The target is a PqqD family protein of the HPr-rel-A system from Dechloromonas, and the sequence used may be a single domain of it. The site combines strand residues, including E3, I5, F7, D92, V94 and N96, with T11, A51 and P52 in loops and S50 and E57 in helices.

Target sequence: MPEAIIFLQSTDLIFRVFEDEDLAVVYDPRNGNTHLFSIVAHELYQLLASAPATLQELKFSLFQRFSDDDQDMITAAVDAAFVQLQCADLIDIVAN

The binder is a nanobody, numbered sequentially along its chain rather than by an antibody scheme.

Starting design: EVQLVESGGGLVQAGGSLRLSCVASGIIDPNNYLAWYRQPPGNERDWVATIYGDYKFYADSVKGRFTVSRDNAKNTLYLQMNSLEPEDTATYYCWDRDNGIWGQGTLVTVSS

Co-folded model of the target and the binder:
């Protein structure tokens, strides 16, 4: 069975990234909400803005980007970032 | 082995329309992830649209102007392109993700 496809509900988010703090402040014009995202959540958003993807493809892309880091730490960061996107109502998951 | 062949490209004036076709040489699973990509001159290949089962997804740059569809009886994927702009000029490729195959591309040129 193919893995579920993840896609963004909105590409209109406005980010201010604070790299020294590993954080981004996010404004969502759909509802006026603000969020505090990890840098990993910002990276997931950017990947999904370019094309829909599976969670495995997203993890693979981030492992390549952060190849010097512990894989368990990257996996945990990706899982937490995914939850941030879900809680902000930014993603849908579609399975056939 | 399945092969994909794109057709329907050509020269069109801005504001015009084209319909691209991508014909598979064999049977494609109706639920395969099928997509259109485009490669503007001198640039990387960019995602345009996806059809996945009953779901359709579009890049922001083409939403409201392009429509992806499929005809399973004909093993054909379509891209209807309306309100074309010079920035839509590219070689358009179809992609079957499940089989890992690309077509050879069809050139679309939009003049002002």
């Amino acid at each position: 069975m193919p893995e579920a496809i993840i896609f963004l509900q909105s590409t209109d988010l406005i980010f201010r990234v604070f790299e020294d703090e590993d954080l981004a402040v996010v404004y969502d014009p759909r509802n006026g909400n603000t969020h505090l995202f990890s840098i990993v959540a910002h990276e997931l958003y950017q990947l999904l803005a370019s094309a829909p993807a599976t969670l495995q493809e997203l993890k693979f892309s981030l492992f390549q980007r952060f190849s010097d880091d512990d894989q368990d730490m990257i996996t945990a960061a990706v899982d937490a970032a995914f939850v941030q996107l879900q809680c902000a109502d930014l993603i849908d998951i579609v399975a056939n | 082995e399945v092969q994909l062949v794109e057709s329907g490209g050509g020269l069109v004036q801005a504001g015009g329309s084209l319909r691209l076709s991508c014909v598979a040489s064999g049977i494609i699973d109706p639920n395969n992830y099928l997509a259109w990509y485009r490669q503007p001159p001198g640039n990387e290949r960019d995602w345009v649209a996806t059809i996945y089962g009953d779901y359709k997804f579009y890049a922001d740059s083409v939403k409201g102007r392009f429509t992806v569809s499929r005809d399973n009886a004909k093993n054909t994927l379509y891209l209807q392109m309306n309100s074309l702009e010079p920035e839509d000029t590219a070689t358009y490729y179809c992609w079957d993700r499940d089989n890992g195959i690309w077509g050879q591309g069809t050139l679309v040129t939009v003049s002002s």

All the structures and binding effects described here are computed, and none is measured.

At the start, the binder's CDR1 rests Y33 on target I5, CDR2 lays Y52, Y55 and F57 over the strands, and R97 in CDR3 pairs with target E57. From the framework, W47 covers target A51 and P52, and D60 hydrogen bonds to target T11. Each candidate is made from the running best and compared with it.

The first candidate is G53Q, at a CDR2 glycine that only grazes target N96. It is disfavored by the calculation. The model cannot place this binder reliably, perhaps because the turn needs glycine's flexibility or has no room for a side chain.

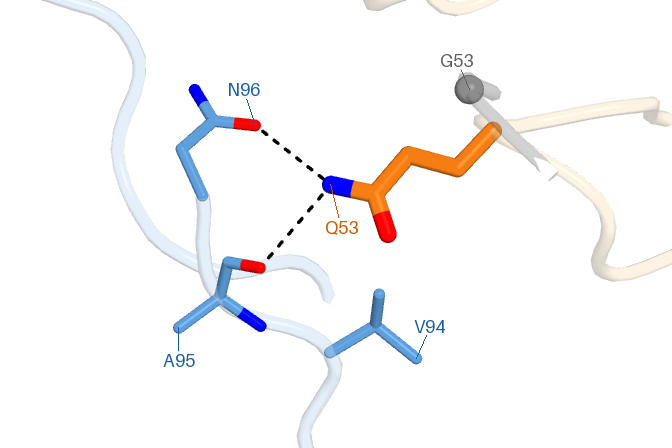
G53Q near target V94, A95 and N96, with the old side chain gray, the new one orange and target residues blue. Each close-up shows one of several predicted models, with close polar atoms joined by dashes; the text follows the consensus of the predictions, so the two can differ.

F57D replaces a CDR2 ring that lies against target F7 and P52. This is predicted to be harmful, and no dependable binding mode emerges. With the starting neighbors around it, aspartate probably cannot make up for the lost nonpolar surface.

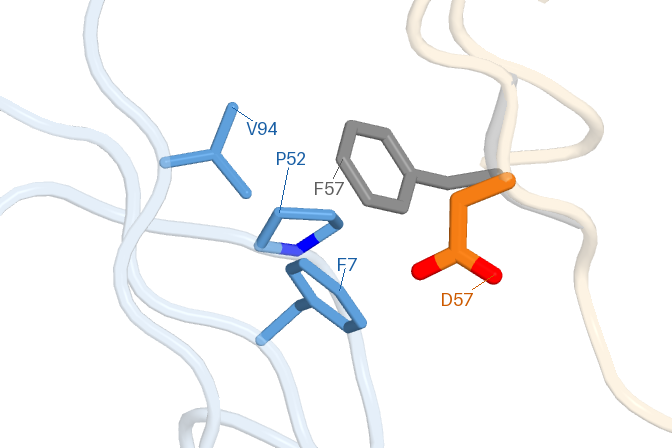
F57D overlaid on the earlier pose, with target F7, P52 and V94.

Y52I+Y55K+F57D+D98N pairs that replacement with three others. In CDR2, Y52 touches target I5, V94 and N96, Y55 touches V94, and F57 touches F7 and P52, while D98 in CDR3 has no lasting contact. The candidate is expected to be a much stronger binder and becomes the running best.

I52 now covers target I5, F7 and V94, and K55 lies along F7 and V94 while forming a salt bridge with D92. D57 still touches target F7, and N98 hydrogen bonds to target N96. The unchanged T50 and R97 also reach target F7 and E3, respectively. Slimmer side chains may let the faces fit more closely, but no single replacement can take the credit. Notably, a change that hurts alone is accommodated in this company.

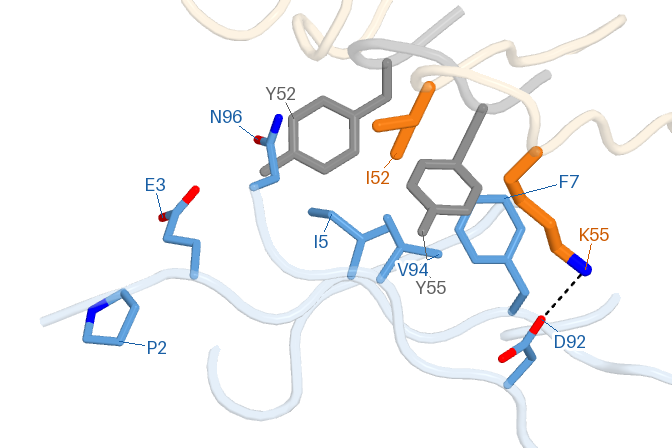
Y52I and Y55K with target P2, E3, I5, F7, D92, V94 and N96.

N31R+N32M+T50I+D57P alters two CDR1 residues by target N96, where N31 makes a backbone hydrogen bond and N32 a glancing contact, and two CDR2 residues on target F7. The calculation strongly disfavors it and finds no convincing complex. Proline may distort the binder's strand, though the causes cannot be separated here.

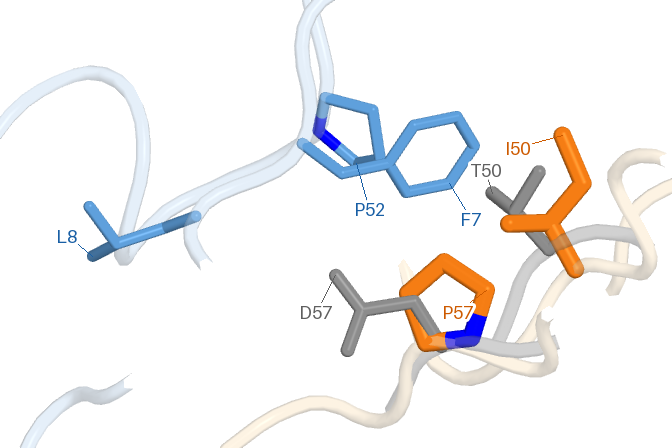
D57P and T50I overlaid on the earlier pose, with target F7, L8 and P52.

G100D changes a CDR3 glycine with no persistent target contact. It is predicted to be beneficial and is carried forward. The aspartate stays off the target too, so contacts do not explain the gain; an effect on loop shape is one possibility.

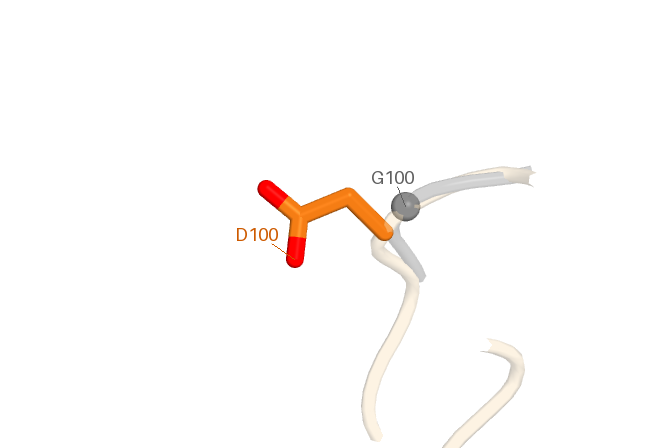
G100D, with no target residue close enough to draw.

In N32S+T50H+D57N+R97K, the binder's N32 skims target N96, T50 and D57 touch target F7, and R97 forms salt bridges with target E3 and E57. By the model, this candidate is far less likely to bind, and its placement is uncertain. Histidine may crowd position 50, or lysine may fail to span both glutamates as arginine does.

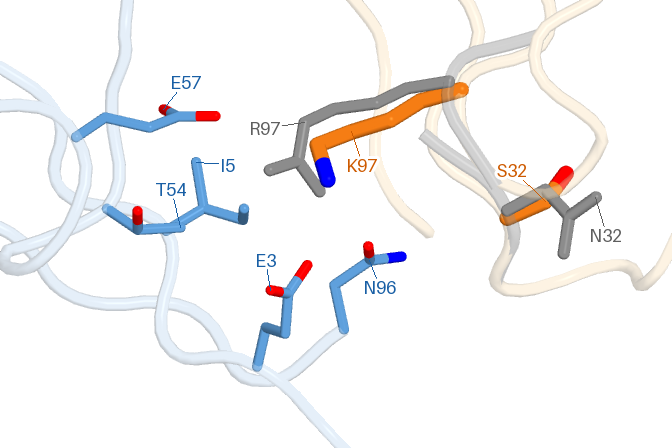
R97K and N32S overlaid on the earlier pose, with target E3, I5, T54, E57 and N96.

T50S+I52L+K55E+R97D changes three CDR2 residues on target F7 and its neighbors, including K55 with its bridge to target D92, along with R97 at target E3 and E57. The result is predicted to be very harmful, with no trustworthy docking. Both charge reversals would face acidic target residues, making repulsion a likely contributor.

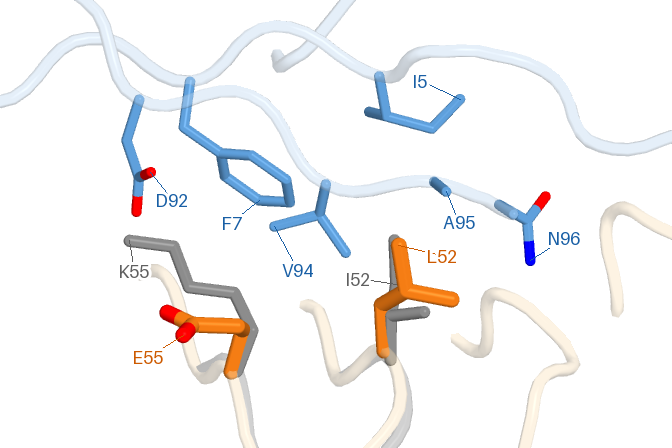
I52L and K55E overlaid on the earlier pose, with target I5, F7, D92, V94, A95 and N96.

Y33I replaces the CDR1 tyrosine resting on target I5. A much weaker binder is expected, and the model settles on no clear arrangement. Although isoleucine seems a natural partner for I5, a greasy side chain alone is apparently not enough here.

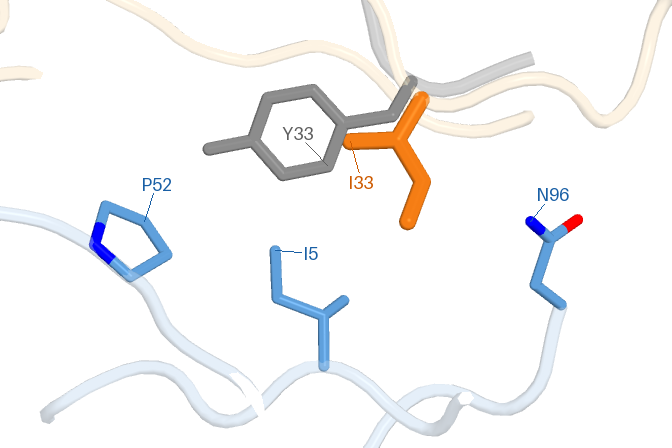
Y33I with target I5, P52 and N96.

N32S+Y33R+T50P changes binder residues that meet target N96 (lightly), I5 and F7, respectively. It is heavily disfavored by the calculation, leaving the binding mode unresolved. Either a charge beside target I5 or a proline in the binder's strand could be responsible.

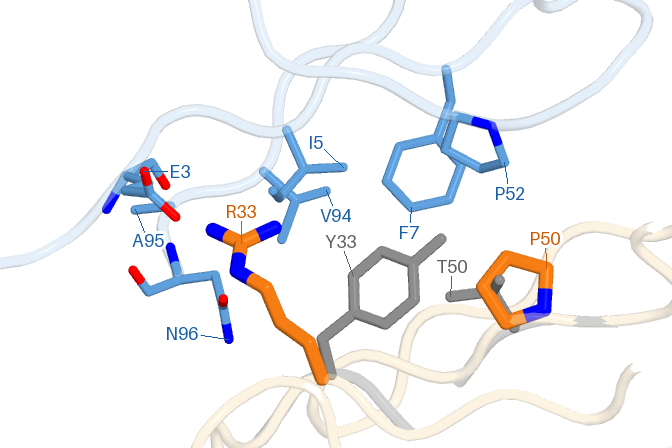
Y33R and T50P overlaid on the earlier pose, with target E3, I5, F7, P52, V94, A95 and N96.

Y33K again exchanges the ring on target I5, this time as a lone replacement. It is predicted to be strongly deleterious. No reliable complex forms in the model, plausibly because a flexible, charged side chain sits poorly against this nonpolar spot.

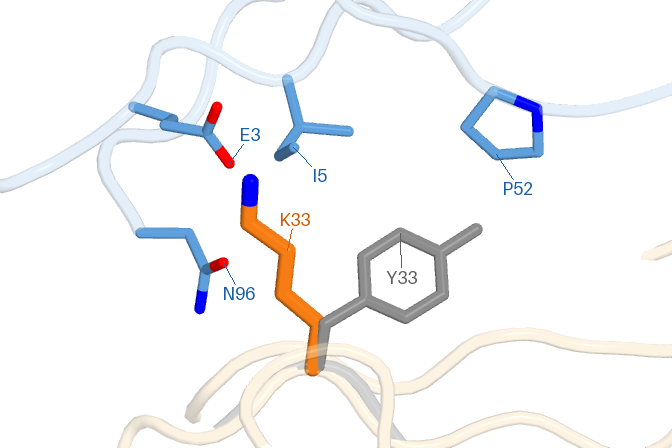
Y33K overlaid on the earlier pose, with target E3, I5, P52 and N96.

T50Y puts a ring where the binder's threonine touches target F7. The model makes this candidate much less likely to bind and cannot position it with confidence. Aromatic stacking might look attractive, but there is probably too little space.

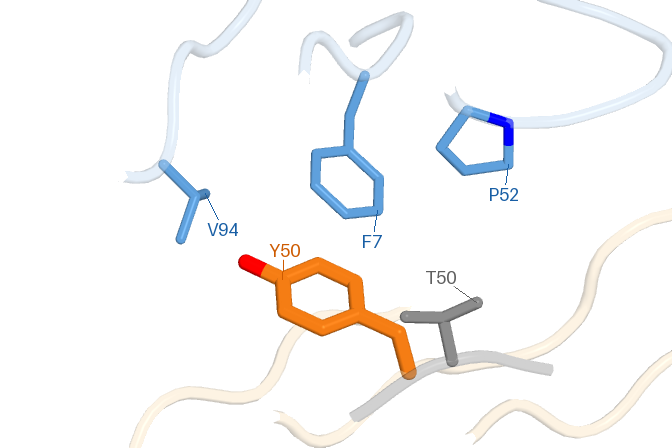
T50Y with target F7, P52 and V94.

N31D changes the CDR1 residue whose hydrogen bond to target N96 involves the backbone. It is predicted to be neutral, and the running best stands. The bond persists, as is reasonable for one that need not depend on the side chain.

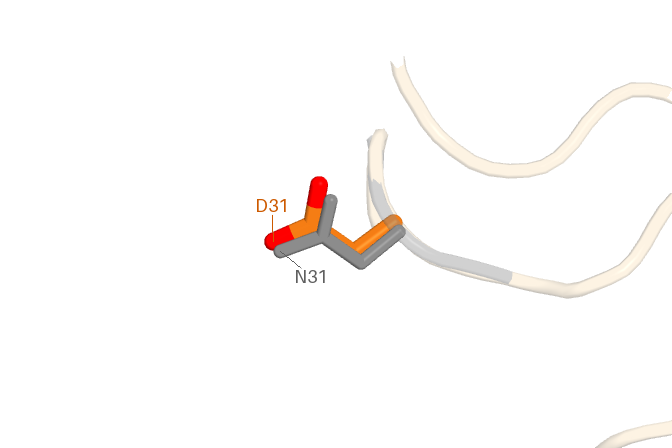
N31D, with no target residue near enough to show.

D57L replaces the binder's aspartate beside target F7. The calculation rates it about level, so D57 stays. Leucine touches both target F7 and P52, but T50 and I52 lose F7, and K55 loses its bridge to target D92. The local gain seems to be offset by losses next door.

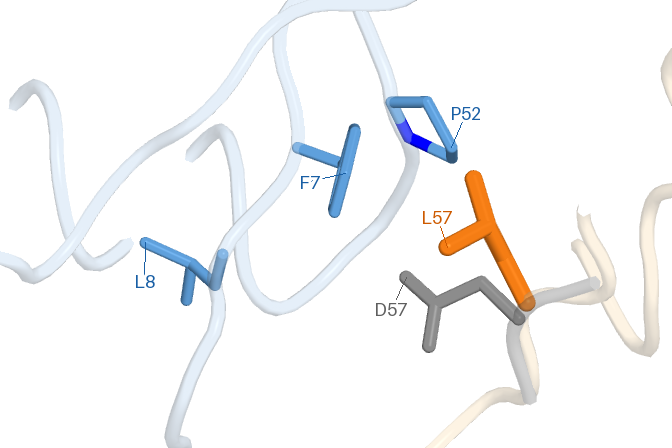
D57L with target F7, L8 and P52.

T50I, previously part of a group, now alone replaces the threonine on target F7. A far weaker binder is expected, with no well-defined placement. Taken with tyrosine, this suggests that even modest extra bulk is unwelcome, although loss of threonine's own hydroxyl could also matter.

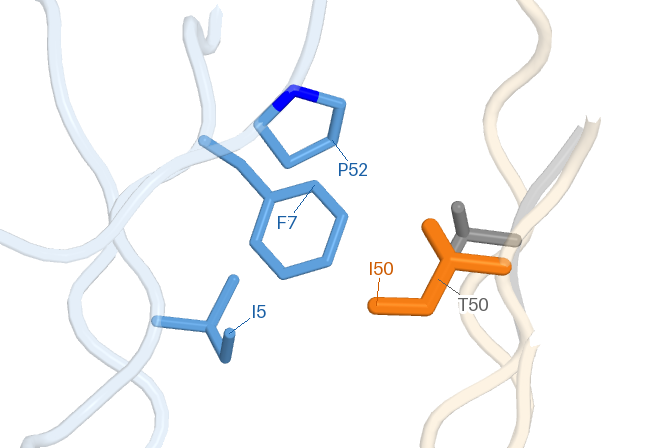
T50I with target I5, F7 and P52.

Y33T puts a small polar residue in place of the ring on target I5. It is predicted to be harmless, though no better, and Y33 is kept. T33 hydrogen bonds to target N96, while R97 gains contact with target I5 and a hydrogen bond to the backbone of P52. In exchange, the binder's N31, I52 and R97 let go of target N96, I5 and E3, respectively. Threonine's hydroxyl may allow a compensation that isoleucine and lysine do not.

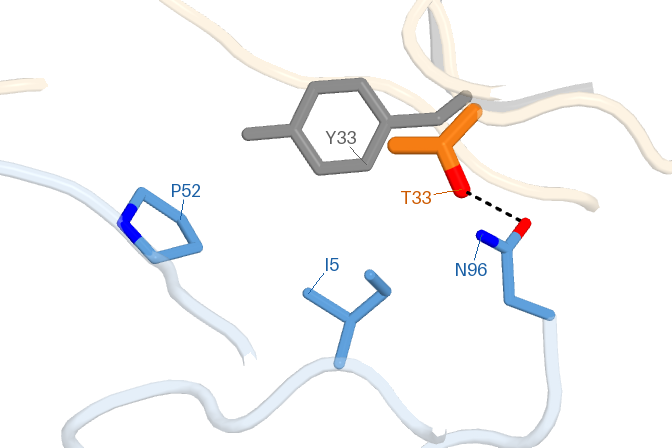
Y33T with target I5, P52 and N96.

T50S+I52P+D57R changes three CDR2 residues on target F7, with I52 also covering target I5 and V94. This is predicted to be highly deleterious, and the model offers no credible pose. Reshaping so much of the surface around F7 probably spoils the fit, but no one replacement is singled out.

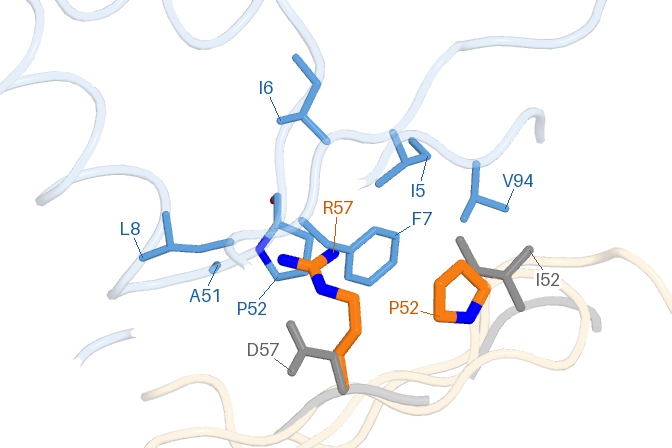
D57R and I52P overlaid on the earlier pose, with target I5, I6, F7, L8, A51, P52 and V94.

K55Y restores the starting tyrosine where lysine lies on target F7 and V94 and pairs with D92. The calculation disfavors it by a wide margin. The binder docks differently, with Y55 against target Q56, K59, F60 and Q71. Lysine's nonpolar stem and charged tip thus appear important for holding this version at the site.

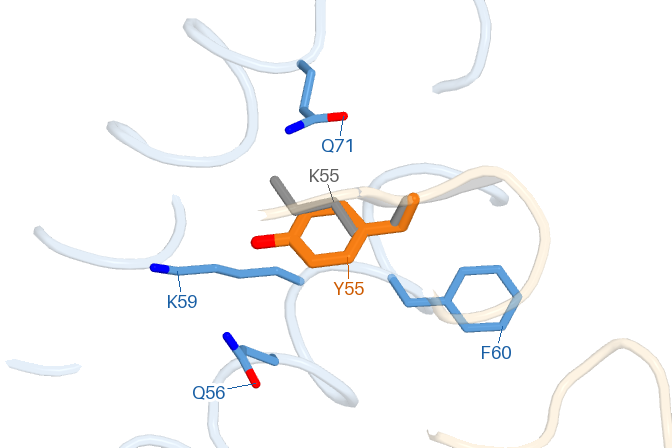
K55Y with target Q56, K59, F60 and Q71, the earlier binder overlaid on this candidate's pose.

P30S replaces a CDR1 proline that makes no steady contact with the target. It is predicted to be helpful and joins the running best. Serine also stays clear, while contact with target I5 passes from the binder's I52 to R97. A less constrained loop may permit this shift, though the contacts give no direct explanation for the gain.

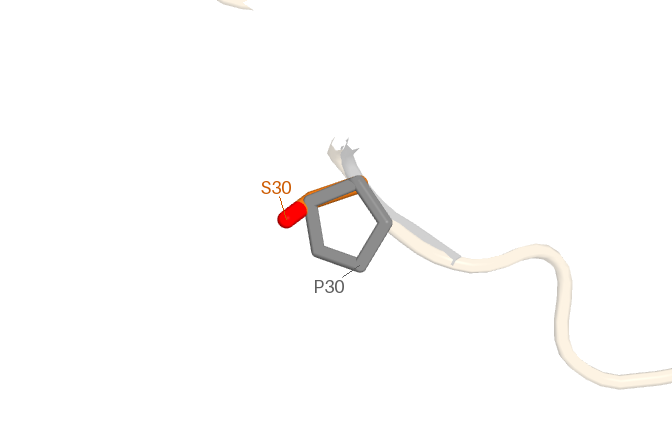
P30S, with no target residue within drawing range.

D29I+N32H+K56L changes D29 in CDR1 and K56 in CDR2, neither in sustained contact, and N32, which brushes target N96. The candidate is favored by the calculation and is kept. I29 and L56 remain off the target, H32 still only brushes N96, and N31 loses its backbone hydrogen bond. These contacts do not account for the improvement.

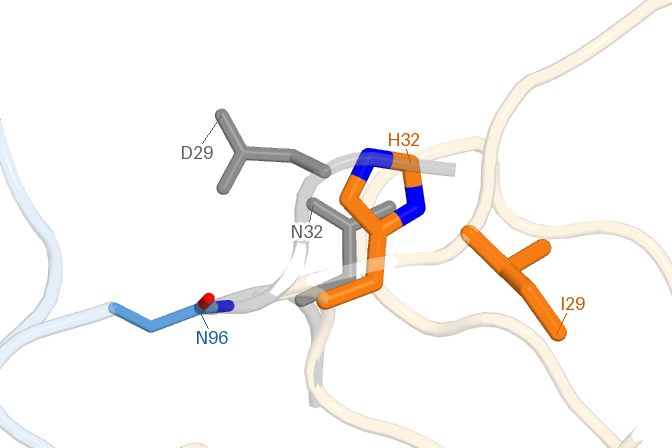
N32H and D29I with target N96.

That candidate is the overall best, carrying D29I+P30S+N32H+Y52I+Y55K+K56L+F57D+D98N+G100D. Its interface is modeled with confidence, and it is expected to be a much stronger binder than the starting design.

Final design: EVQLVESGGGLVQAGGSLRLSCVASGIIISNHYLAWYRQPPGNERDWVATIIGDKLDYADSVKGRFTVSRDNAKNTLYLQMNSLEPEDTATYYCWDRNNDIWGQGTLVTVSS

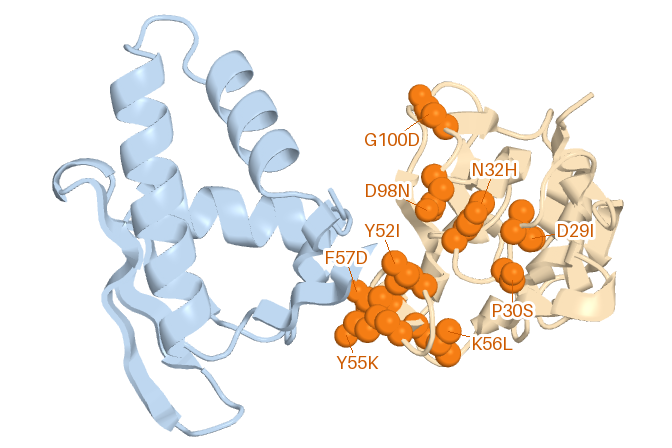
The final complex, with the target pale blue, the binder pale orange and side chains that differ from the start as orange spheres.

For this target, the predictions favor a close fit over the nonpolar I5, F7 and V94, with positive charges at the acidic rim. On the binder, that means small threonine at 50 against target F7, and compact, nonpolar isoleucine at 52 over F7 and V94. Lysine at 55 pairs with target D92, arginine at 97 bridges target E3 and E57, and asparagine at 98 hydrogen bonds to target N96, although of these only the lysine is tested alone. Position 33 takes tyrosine on target I5 or threonine bonding to N96, and position 57 accepts aspartate or leucine once its neighbors are remodeled. Framework W47, on target S50, A51 and P52, and D60, on target T11, support the interface but are never varied.

The predictions argue against larger residues at 50, isoleucine or lysine at 33, tyrosine at 55 in the remodeled interface, and glutamine at 53 in the starting one. Prolines at the CDR2 contact positions and acidic residues at 55 and 97 also look risky, though they appear only in combinations. Loop positions off the target, such as 30 and 100, are worth exploring, since they can improve predicted binding without touching it.